# Changes to an antibody Fv directed at an acylphosphatase

The target was an acylphosphatase from Bacteroidota: MMRWRITIYGRVQGVFYRKSTQQKARQLGLVGWVMNRPDGSVLAEIQGTEELLQEMVDWCWQGPPACDVIKIEKTEVPVEPSEAFEIRI

The starting Fv, numbered sequentially along each chain, was: VH: EVQLLESGGDLIQPGGSLRLSCAASGVTISDDAMSWVRQAPGKGLEWVSIIYKADYTRYADSVKGRFTISRDNSKNTLYLQMHSLRAEDTAVYYCARIDKGKAMGVWGKGTTVTVSS VL: DIVMTQSPSFLSASVGDRVTITCRASQGINNALAWYQQKPGKAPKLLIQAASSLQSGVPSRFSGSGSGTEFTLTISSLQPEDFATYYCQQYFSSRYTFGQGTKVEIK

Co-folded model of the target and the binder:
């Protein structure tokens, strides 16, 4: 059980990125959250097995059709109690 | 007009190494994700690898650890470096450009790799 | 990996027939599905993306439908040049997968 904080840069706001991220994370059985940042990036924390976290990051490079991802930054963070994957305001 | 032209396919013995090239024209190769797909004789299509922007890479399990996708932007060329080749790697190898809708919109003609004694 | 299963694997039809090919995904892929045509000795050609969006230059007799796990490719009036193998492919996952193919022969 691991938790990663990821920041997704590019044309990633206003393209259903957060909703698609929530859908994919739930399909993988991951917990955490995703949000838009004021600088135009998307920030998420994802928690699960390392294999599933890697699959989630791989998906984040793909993203929904209208997005254009140019960079993803990742850091490991402490595991937290969480029961769902939610869009955070 | 976007065109992709593969080269480097050859007859090679098991355990050998080979580098495939995909020369692109009509597009800047770094602007989009690029992929390799292969097709064994008489068989269907099998995805091999993808390279995203910032050179983030993914591989099919069947080739992971043996194949490396890369590109050289100065030559506008995509590569597939293959090591530890096996008989099951025998196929026509296509390069493909991932379009804005995320499907494989442009394909090369293919280059044939044959791995046998 | 997401398994894509096509039906039928082989199909024989006459010119002018309506042909339907189905593709099922082992899990939901929303509309992230493409259809490709491949003629013998040629590279695949993209026909449809996003389950139903016809590519420029593809004849209007081709259409696609479906979402989630079940998808169809339809050729409304089969032409001699439509003899080919058709593949579906999901791009919902970064680990792309293809259906096994459907070979269409003209009677």
């Amino acid at each position: 059980m691991m938790r990663w904080r990821i920041t997704i840069y590019g044309r990633v706001q206003g393209v259903f990125y957060r909703k698609s991220t929530q859908q994919k994370a739930r399909q993988l059985g991951l917990v955490g959250w995703v949000m838009n940042r004021p600088d135009g990036s998307v920030l998420a924390e994802i928690q699960g097995t390392e294999e599933l976290l890697q699959e989630m990051v791989d998906w984040c490079w793909q993203g929904p059709p209208a997005c254009d991802v140019i960079k993803i930054e990742k850091t490991e963070v402490p595991v937290e109690p969480s029961e769902a994957f939610e869009i955070r305001i | 007009e976007v065109q992709l032209l593969e080269s480097g396919g050859d007859l090679i013995q098991p355990g050998g190494s080979l580098r495939l090239s995909c020369a692109a024209s009509g597009v800047t190769i770094s602007d989009d994700a690029m992929s390799w797909v292969r097709q064994a004789p008489g068989k269907g299509l099998e995805w091999v690898s993808i390279i995203y922007k910032a050179d983030y890479t993914r591989y099919a399990d069947s080739v992971k650890g043996r194949f490396t996708i890369s590109r050289d932007n100065s030559k506008n060329t995509l590569y597939l470096q293959m090591h530890s080749l096996r008989a099951e790697d025998t196929a026509v190898y296509y390069c493909a450009r991932i379009d804005k809708g995320k499907a494989m919109g442009v394909w090369g003609k293919g280059t044939t790799v044959t791995v046998s004694s | 990996d997401i398994v894509m299963t096509q039906s039928p694997s082989f199909l024989s039809a006459s010119v002018g027939d309506r042909v339907t090919i189905t593709c099922r995904a082992s899990q939901g892929i929303n509309n992230a599905l493409a259809w490709y045509q491949q003629k013998p000795g040629k590279a695949p050609k993209l026909l449809i993306q996003a389950a139903s969006s016809l590519q420029s230059g593809v004849p209007s007799r081709f259409s696609g439908s479906g979402s989630g796990t079940e998808f169809t490719l339809t050729i409304s009036s089969l032409q001699p040049e439509d003899f080919a193998t058709y593949y579906c492919q999901q791009y919902f996952s970064s680990r792309y997968t293809f259906g096994q193919g459907t070979k269409v022969e003209i009677k």

All structures here were modeled, so every effect on binding should be read as a prediction and not a measurement.

## Variant 1: L:F92->N

The first change replaced L:F92, in CDR-L3, with asparagine (H: and L: mark the binder's heavy and light chains, and target residues carry no prefix). The phenylalanine had rested against target K24 and Q27, and its backbone had hydrogen-bonded to W59.

Binding with L:F92->N was predicted to improve, and the variant became the running best. The asparagine only grazed those residues, so the contacts did not explain the gain. A small polar side chain may simply have been easy to accommodate beside lysine and glutamine.

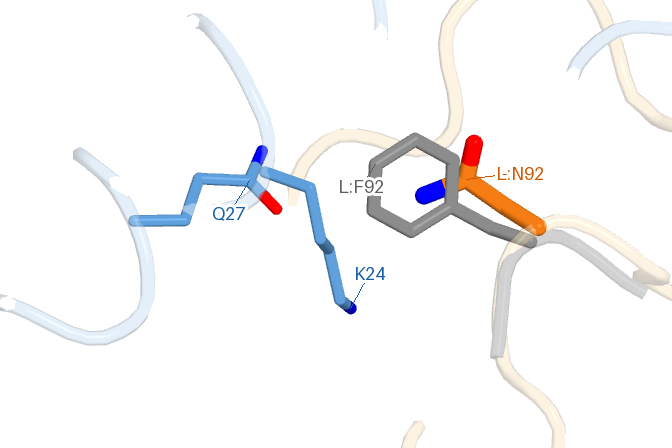
L:F92->N is shown near target K24 and Q27, with the old side chain in gray, the new one in orange and target residues in blue. These views use one predicted model apiece and draw its polar contacts as dashes; a bond that most other predictions lack is treated as absent in the text.

## Variant 2: H:K100->G

This change removed the side chain of H:K100 in CDR-H3, a lysine that had only brushed target P65.

For H:K100->G, predicted binding to the target was steady, and the running best was unchanged. Glycine made similarly faint contact with P65, suggesting that the lysine side chain had contributed little.

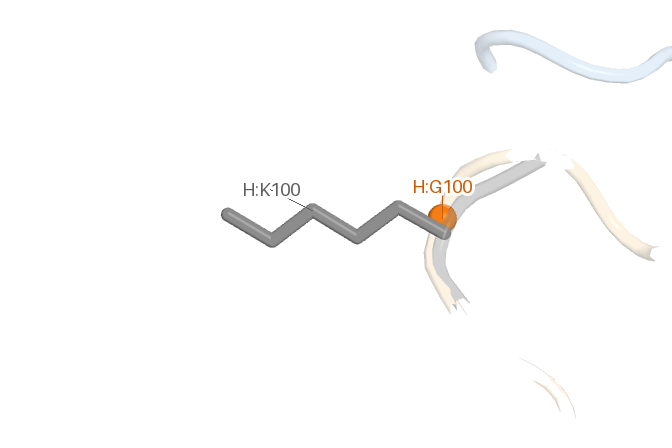
H:K100->G is shown, with no target residue close enough to be drawn.

## Variant 3: H:Y56->H and H:R58->N

These changes both lay in CDR-H2. H:Y56 had hydrogen-bonded to target Q54 and D58 and packed against D58 and W61. H:R58 had lain against target D58 and formed a salt bridge with it.

The double variant was predicted to engage the target more strongly than the running best did, and both changes were carried forward. H:H56 hydrogen-bonded to D58 and W61 while still packing against W61. H:N58 hardly reached D58, and H:K102 lost its packing against Q62. Histidine's compact ring, both aromatic and polar, may have suited the neighboring tryptophan and aspartate. Neither change could be credited alone, but the salt bridge appeared dispensable in this combination.

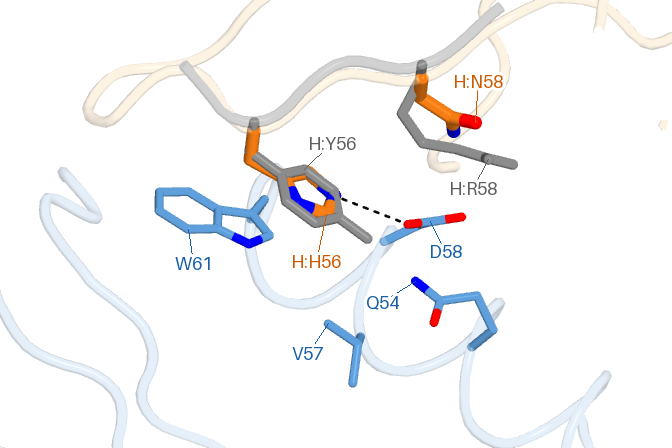
H:Y56->H and H:R58->N are shown with target Q54, V57, D58 and W61.

## Variant 4: H:Y52->S

Serine replaced H:Y52 in CDR-H2. The tyrosine had packed against target W61 and Q62 and hydrogen-bonded to Q62.

Binding with H:Y52->S was predicted to worsen sharply, and the change was discarded. The model could not place the binder with confidence, so no new contacts could be assigned. Serine retained a hydroxyl but probably lacked both the reach to bond with Q62 and the surface to cover W61.

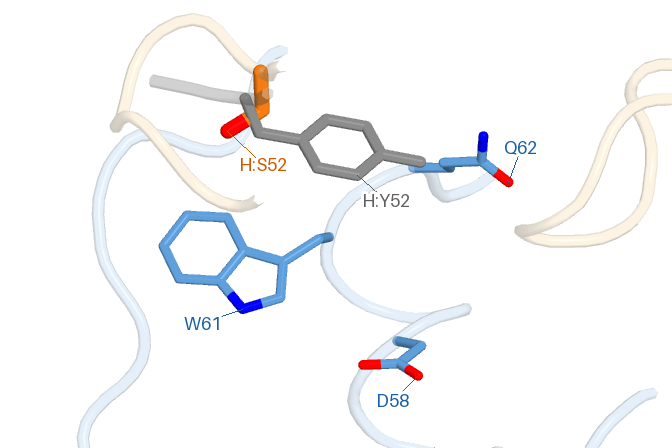
H:Y52->S is shown with target D58, W61 and Q62.

## Variant 5: H:M104->L

This change exchanged one hydrophobic residue for another in CDR-H3, where H:M104 had made no consistent contact with the target.

For H:M104->L, computed binding to the target was essentially level, and methionine was retained. Leucine also stayed clear of the target, although a backbone hydrogen bond from L:N92 to W59, seen in the running best, disappeared. A conservative substitution away from the contact surface presumably had little to alter.

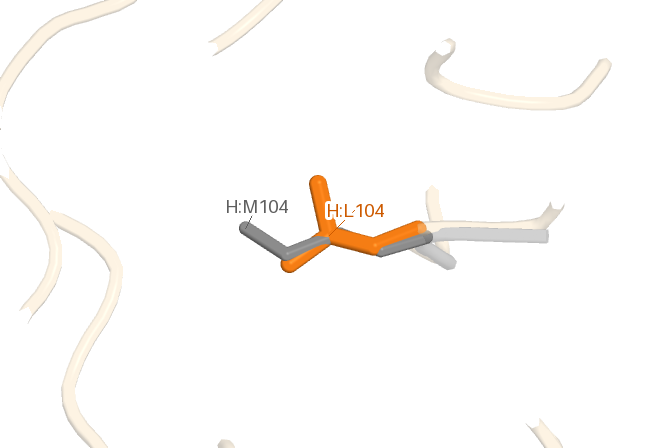
H:M104->L is shown, with no target residue within drawing distance.

## Variant 6: H:K53->L

Leucine replaced H:K53 in CDR-H2, whose positive charge had formed a salt bridge with D68 on a target strand.

The H:K53->L variant was predicted to engage the target less strongly than the running best did, and it was set aside. Leucine packed against I70, and H:K102 gained packing against C67. These contacts apparently did not repay the loss of the charge pair with D68.

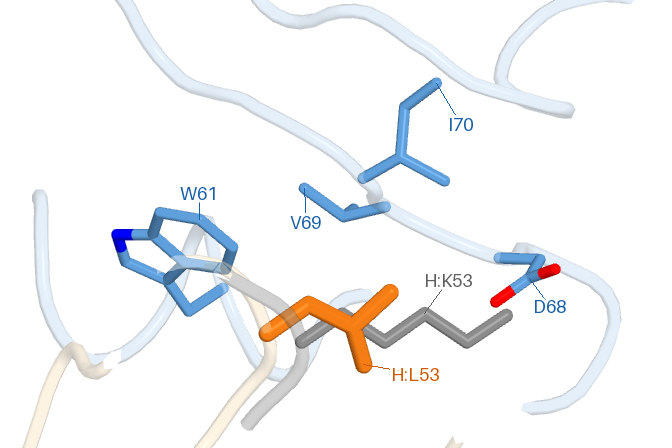
H:K53->L is shown with target W61, D68, V69 and I70.

## Variant 7: L:Y91->Q and L:N92->F

This variant put glutamine at L:91 and restored phenylalanine at L:92. Both CDR-L3 residues had hydrogen-bonded through their backbones, L:Y91 to target Q62 and L:N92 to W59.

Binding with the pair was predicted to hold, and the running best stayed in place. Both backbone bonds survived, and L:F92 packed against Q23, K24 and W59. Elsewhere, H:K102 packed against Q62, and the backbone of L:G28 bonded to target Q27. The added contacts brought no net benefit. These positions probably acted mainly through their backbones, which would leave latitude in the side chains.

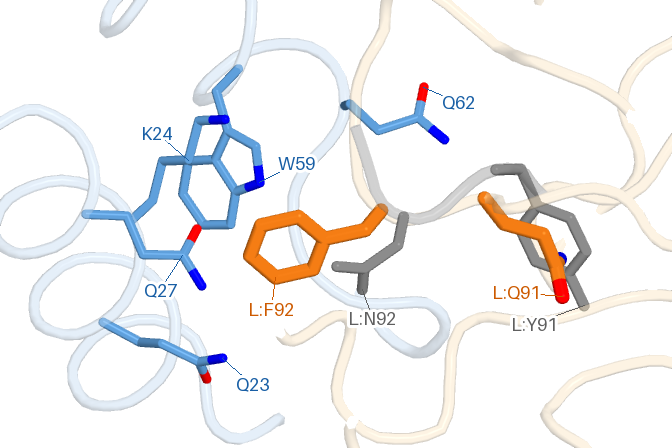
L:Y91->Q and L:N92->F are shown with target Q23, K24, Q27, W59 and Q62.

## Variant 8: H:D32->Y and L:Y91->Q

Here the glutamine at L:91 was paired with tyrosine in place of H:D32 in CDR-H1. The aspartate had made no stable target contact, while L:Y91 had bonded to Q62 through its backbone.

For this pair, predicted binding to the target was higher, and the variant became the running best. H:Y32 made no stable contact either, and L:Q91 kept the backbone bond. The differences appeared in CDR-H3: H:G101 formed a backbone-to-backbone hydrogen bond with P65, and H:K102 packed against Q62. H:K100 also came near target R11, a potentially repulsive pairing of positive charges. The changes may have helped indirectly by repositioning CDR-H3, but neither was tested alone.

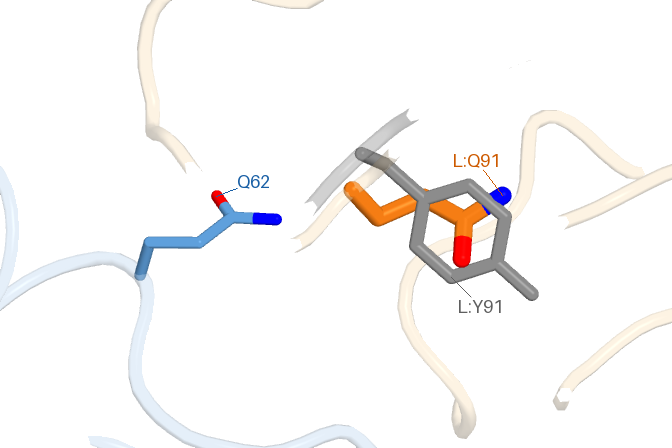
L:Y91->Q is shown with target Q62.

## Variant 9: H:A54->V

Valine added a branched side chain at H:54 in CDR-H2, where alanine had lightly touched target W61 and I70.

The H:A54->V variant was predicted to engage the target far less strongly than the running best did, and alanine was kept. Valine packed against W61, a contact that did not itself explain the loss. One plausible reading was that the space was tight, and that the extra bulk disturbed the loop's fit against the tryptophan.

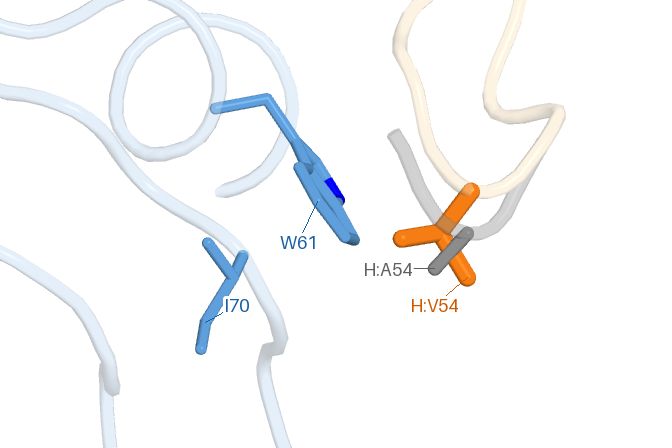
H:A54->V is shown with target W61 and I70.

## Variant 10: H:H56->A and L:N31->L

H:H56, changed here to alanine, had hydrogen-bonded to target D58 and W61 and packed against W61. L:N31 in CDR-L1, changed to leucine, had made only marginal contact with P65.

Binding with these changes was predicted to worsen greatly, and neither was kept. H:A56 still lay against W61 but could not supply the side-chain hydrogen bonds, and L:L31 made no consistent target contact. Loss of the histidine's polar ring was the likelier cause, although a contribution from the leucine could not be excluded.

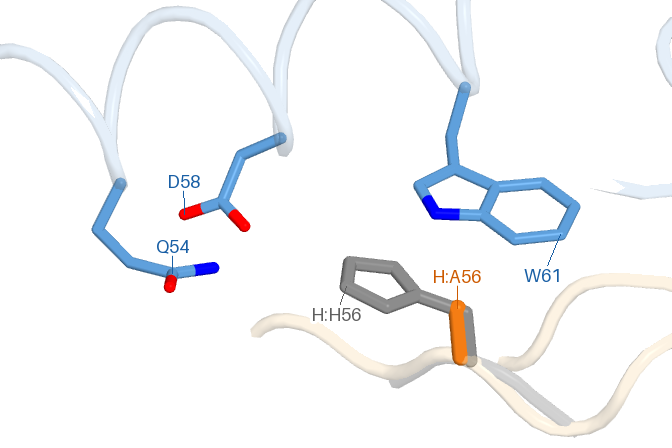
H:H56->A is shown with target Q54, D58 and W61.

## Variant 11: L:N92->F

Phenylalanine returned to L:92, this time as the sole change. The asparagine had contacted target W59 through a backbone hydrogen bond.

For L:N92->F, modeled binding to the target was about the same, and asparagine stayed. Phenylalanine preserved the backbone bond and packed against Q23 and K24. H:N58 gained packing against target D58, and H:K100 no longer lay near R11. The advantage of asparagine in variant 1 thus did not recur, suggesting that the preference depended on the surrounding sequence.

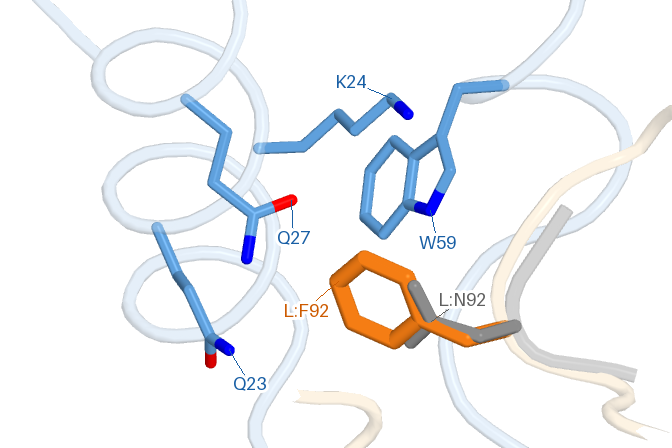
L:N92->F is shown with target Q23, K24, Q27 and W59.

## Variant 12: H:Y52->L

Leucine replaced H:Y52, the tyrosine that had packed against target W61 and Q62 and hydrogen-bonded to Q62.

The H:Y52->L variant was predicted to engage the target less strongly than the running best did, and it was not adopted. Leucine retained only the W61 packing. H:H56 lost its bond to D58, H:G101 its bond to P65, and H:K102 its packing against P65. New contacts did not compensate: H:A54 packed against I70, H:N58 bonded to target D58, and L:Q27 bonded to K24. The loss was smaller than with serine, suggesting that hydrophobic bulk did part of tyrosine's job, while the rest required its ring and hydroxyl.

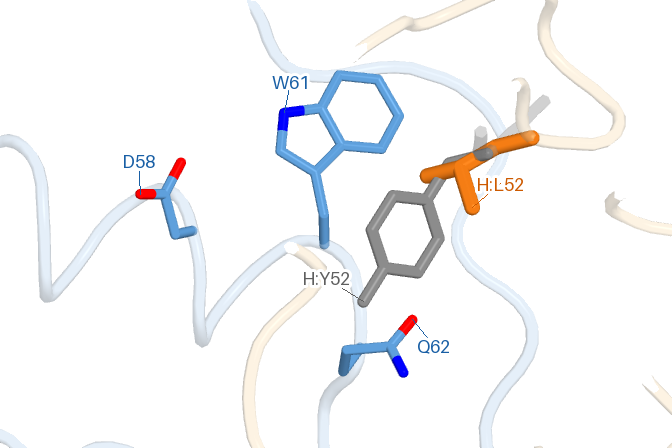
H:Y52->L is shown with target D58, W61 and Q62.

## Variant 13: H:G101->I

Isoleucine replaced H:G101 in CDR-H3, whose backbone had hydrogen-bonded to that of target P65.

Binding with H:G101->I was predicted to worsen, and glycine remained. Isoleucine packed against P65, but the backbone bond was gone. The loss came even though H:K100 no longer approached R11. Glycine's small size and flexibility probably allowed a close backbone approach that a branched residue could not reproduce.

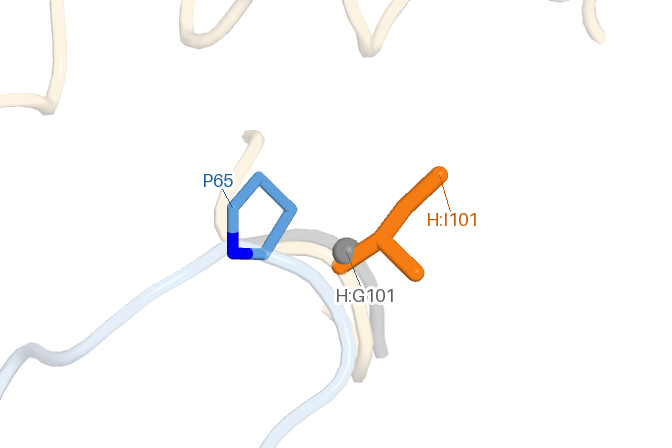
H:G101->I is shown with target P65.

## Variant 14: H:K102->S

This change shortened H:K102 in CDR-H3 to serine. The lysine had lain along target Q62 and P65 and hydrogen-bonded to the backbone of C67.

For H:K102->S, predicted binding to the target was much lower, and the change was rejected. Serine only skimmed Q62, G63, P64 and P65. In addition, H:Y52 lost its bond to Q62 and H:H56 its bond to W61. Lysine's long hydrocarbon stem and terminal amine apparently provided both packing and reach, and may have steadied the CDR-H2 contacts as well.

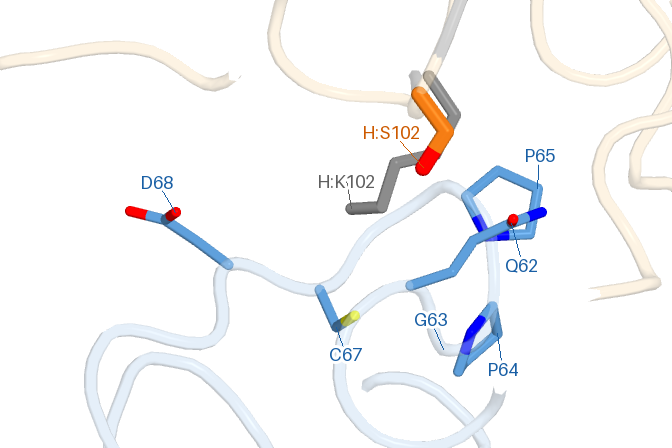
H:K102->S is shown with target Q62, G63, P64, P65, C67 and D68.

## Variant 15: H:Y52->S and L:N30->Y

Serine at H:52 was combined with tyrosine at L:30 in CDR-L1. H:Y52 had packed against target W61 and Q62 and bonded to Q62, while L:N30 had hydrogen-bonded to Q23.

This variant was predicted to engage the target far less strongly than the running best did, and both changes were dropped. No reliable bound arrangement emerged. Because H:Y52->S had behaved the same way alone, it was probably sufficient to explain the result. L:N30->Y offered no rescue, but its own effect remained unknown.

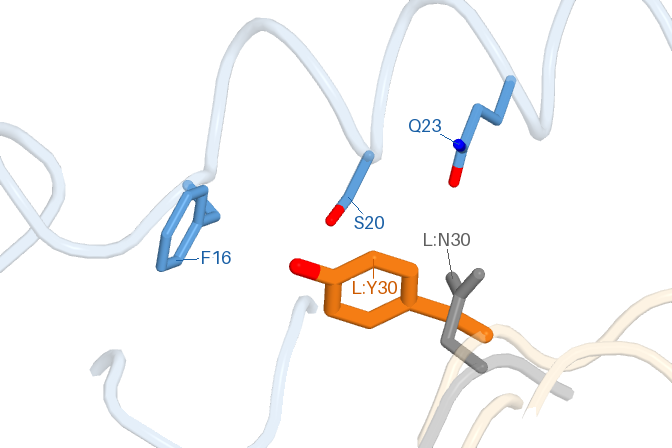
L:N30->Y is shown with target F16, S20 and Q23.

## Variant 16: L:R95->P

Proline replaced L:R95 in CDR-L3, an arginine that had made no lasting contact with the target.

Binding with L:R95->P was predicted to improve, and the variant became the running best. Proline did not contact the target consistently either, but nearby L:S93 gained a hydrogen bond to K24, and H:K100 no longer sat near R11. Proline restricts backbone rotation and may have held CDR-L3 in a favorable shape. Relief of charge repulsion was a less convincing explanation, since it had brought no net gain in variants 11 and 13.

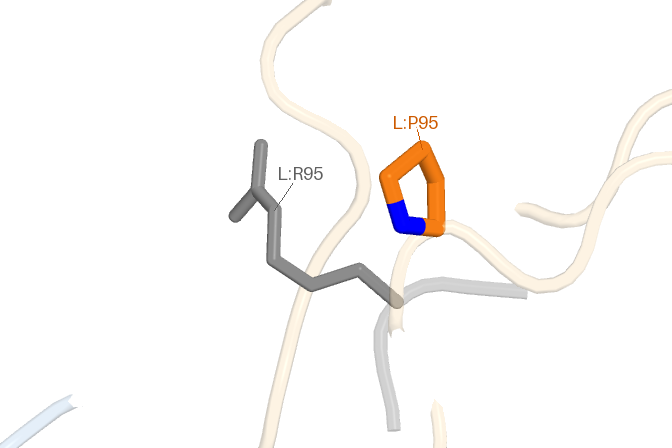
L:R95->P is shown, with no target residue near enough to appear.

## The resulting design and the target's preferences

Variant 16 was the best design overall: VH: EVQLLESGGDLIQPGGSLRLSCAASGVTISDYAMSWVRQAPGKGLEWVSIIYKADHTNYADSVKGRFTISRDNSKNTLYLQMHSLRAEDTAVYYCARIDKGKAMGVWGKGTTVTVSS VL: DIVMTQSPSFLSASVGDRVTITCRASQGINNALAWYQQKPGKAPKLLIQAASSLQSGVPSRFSGSGSGTEFTLTISSLQPEDFATYYCQQQNSSPYTFGQGTKVEIK

It carried H:D32->Y, H:Y56->H, H:R58->N, L:Y91->Q, L:F92->N and L:R95->P. Its interface was modeled with confidence, and its predicted binding was far better than that of the starting Fv.

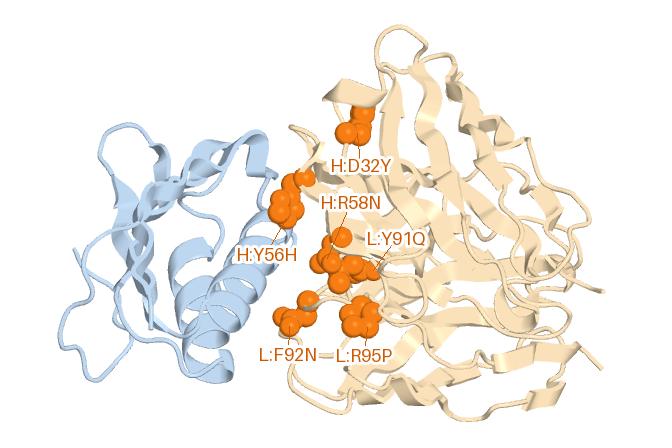
The final complex is shown with the target in pale blue, the binder in pale orange and side chains that differ from the start as orange spheres.

The predictions favored a binder centered on the target's helical W61 and Q62 and the loop that follows them. CDR-H2 did best with tyrosine at H:52 to cover both residues and bond to Q62, a small alanine at H:54, and a positive side chain at H:53 to pair with D68. Histidine at H:56, bonding to D58 and W61, was also favored, though it was tested only alongside other changes. In CDR-H3, the preferred residues were glycine at H:101 for backbone contact with P65 and a long lysine at H:102 to reach the backbones of Q62 and C67.

On the light chain, L:91 and L:92 supplied backbone bonds to Q62 and W59 and tolerated different side chains, while proline was favored at L:95. L:N30, L:S93 and L:Y96 bonded to Q23, K24 and Q62, respectively, and L:A32 packed against P65, but none of these was changed in isolation.

The predictions argued against shortening H:Y52 or H:K102, placing branched residues at H:54 or H:101, and trading the charge at H:53 for hydrophobic contact. Extra packing did not make up for lost polar contacts in these variants.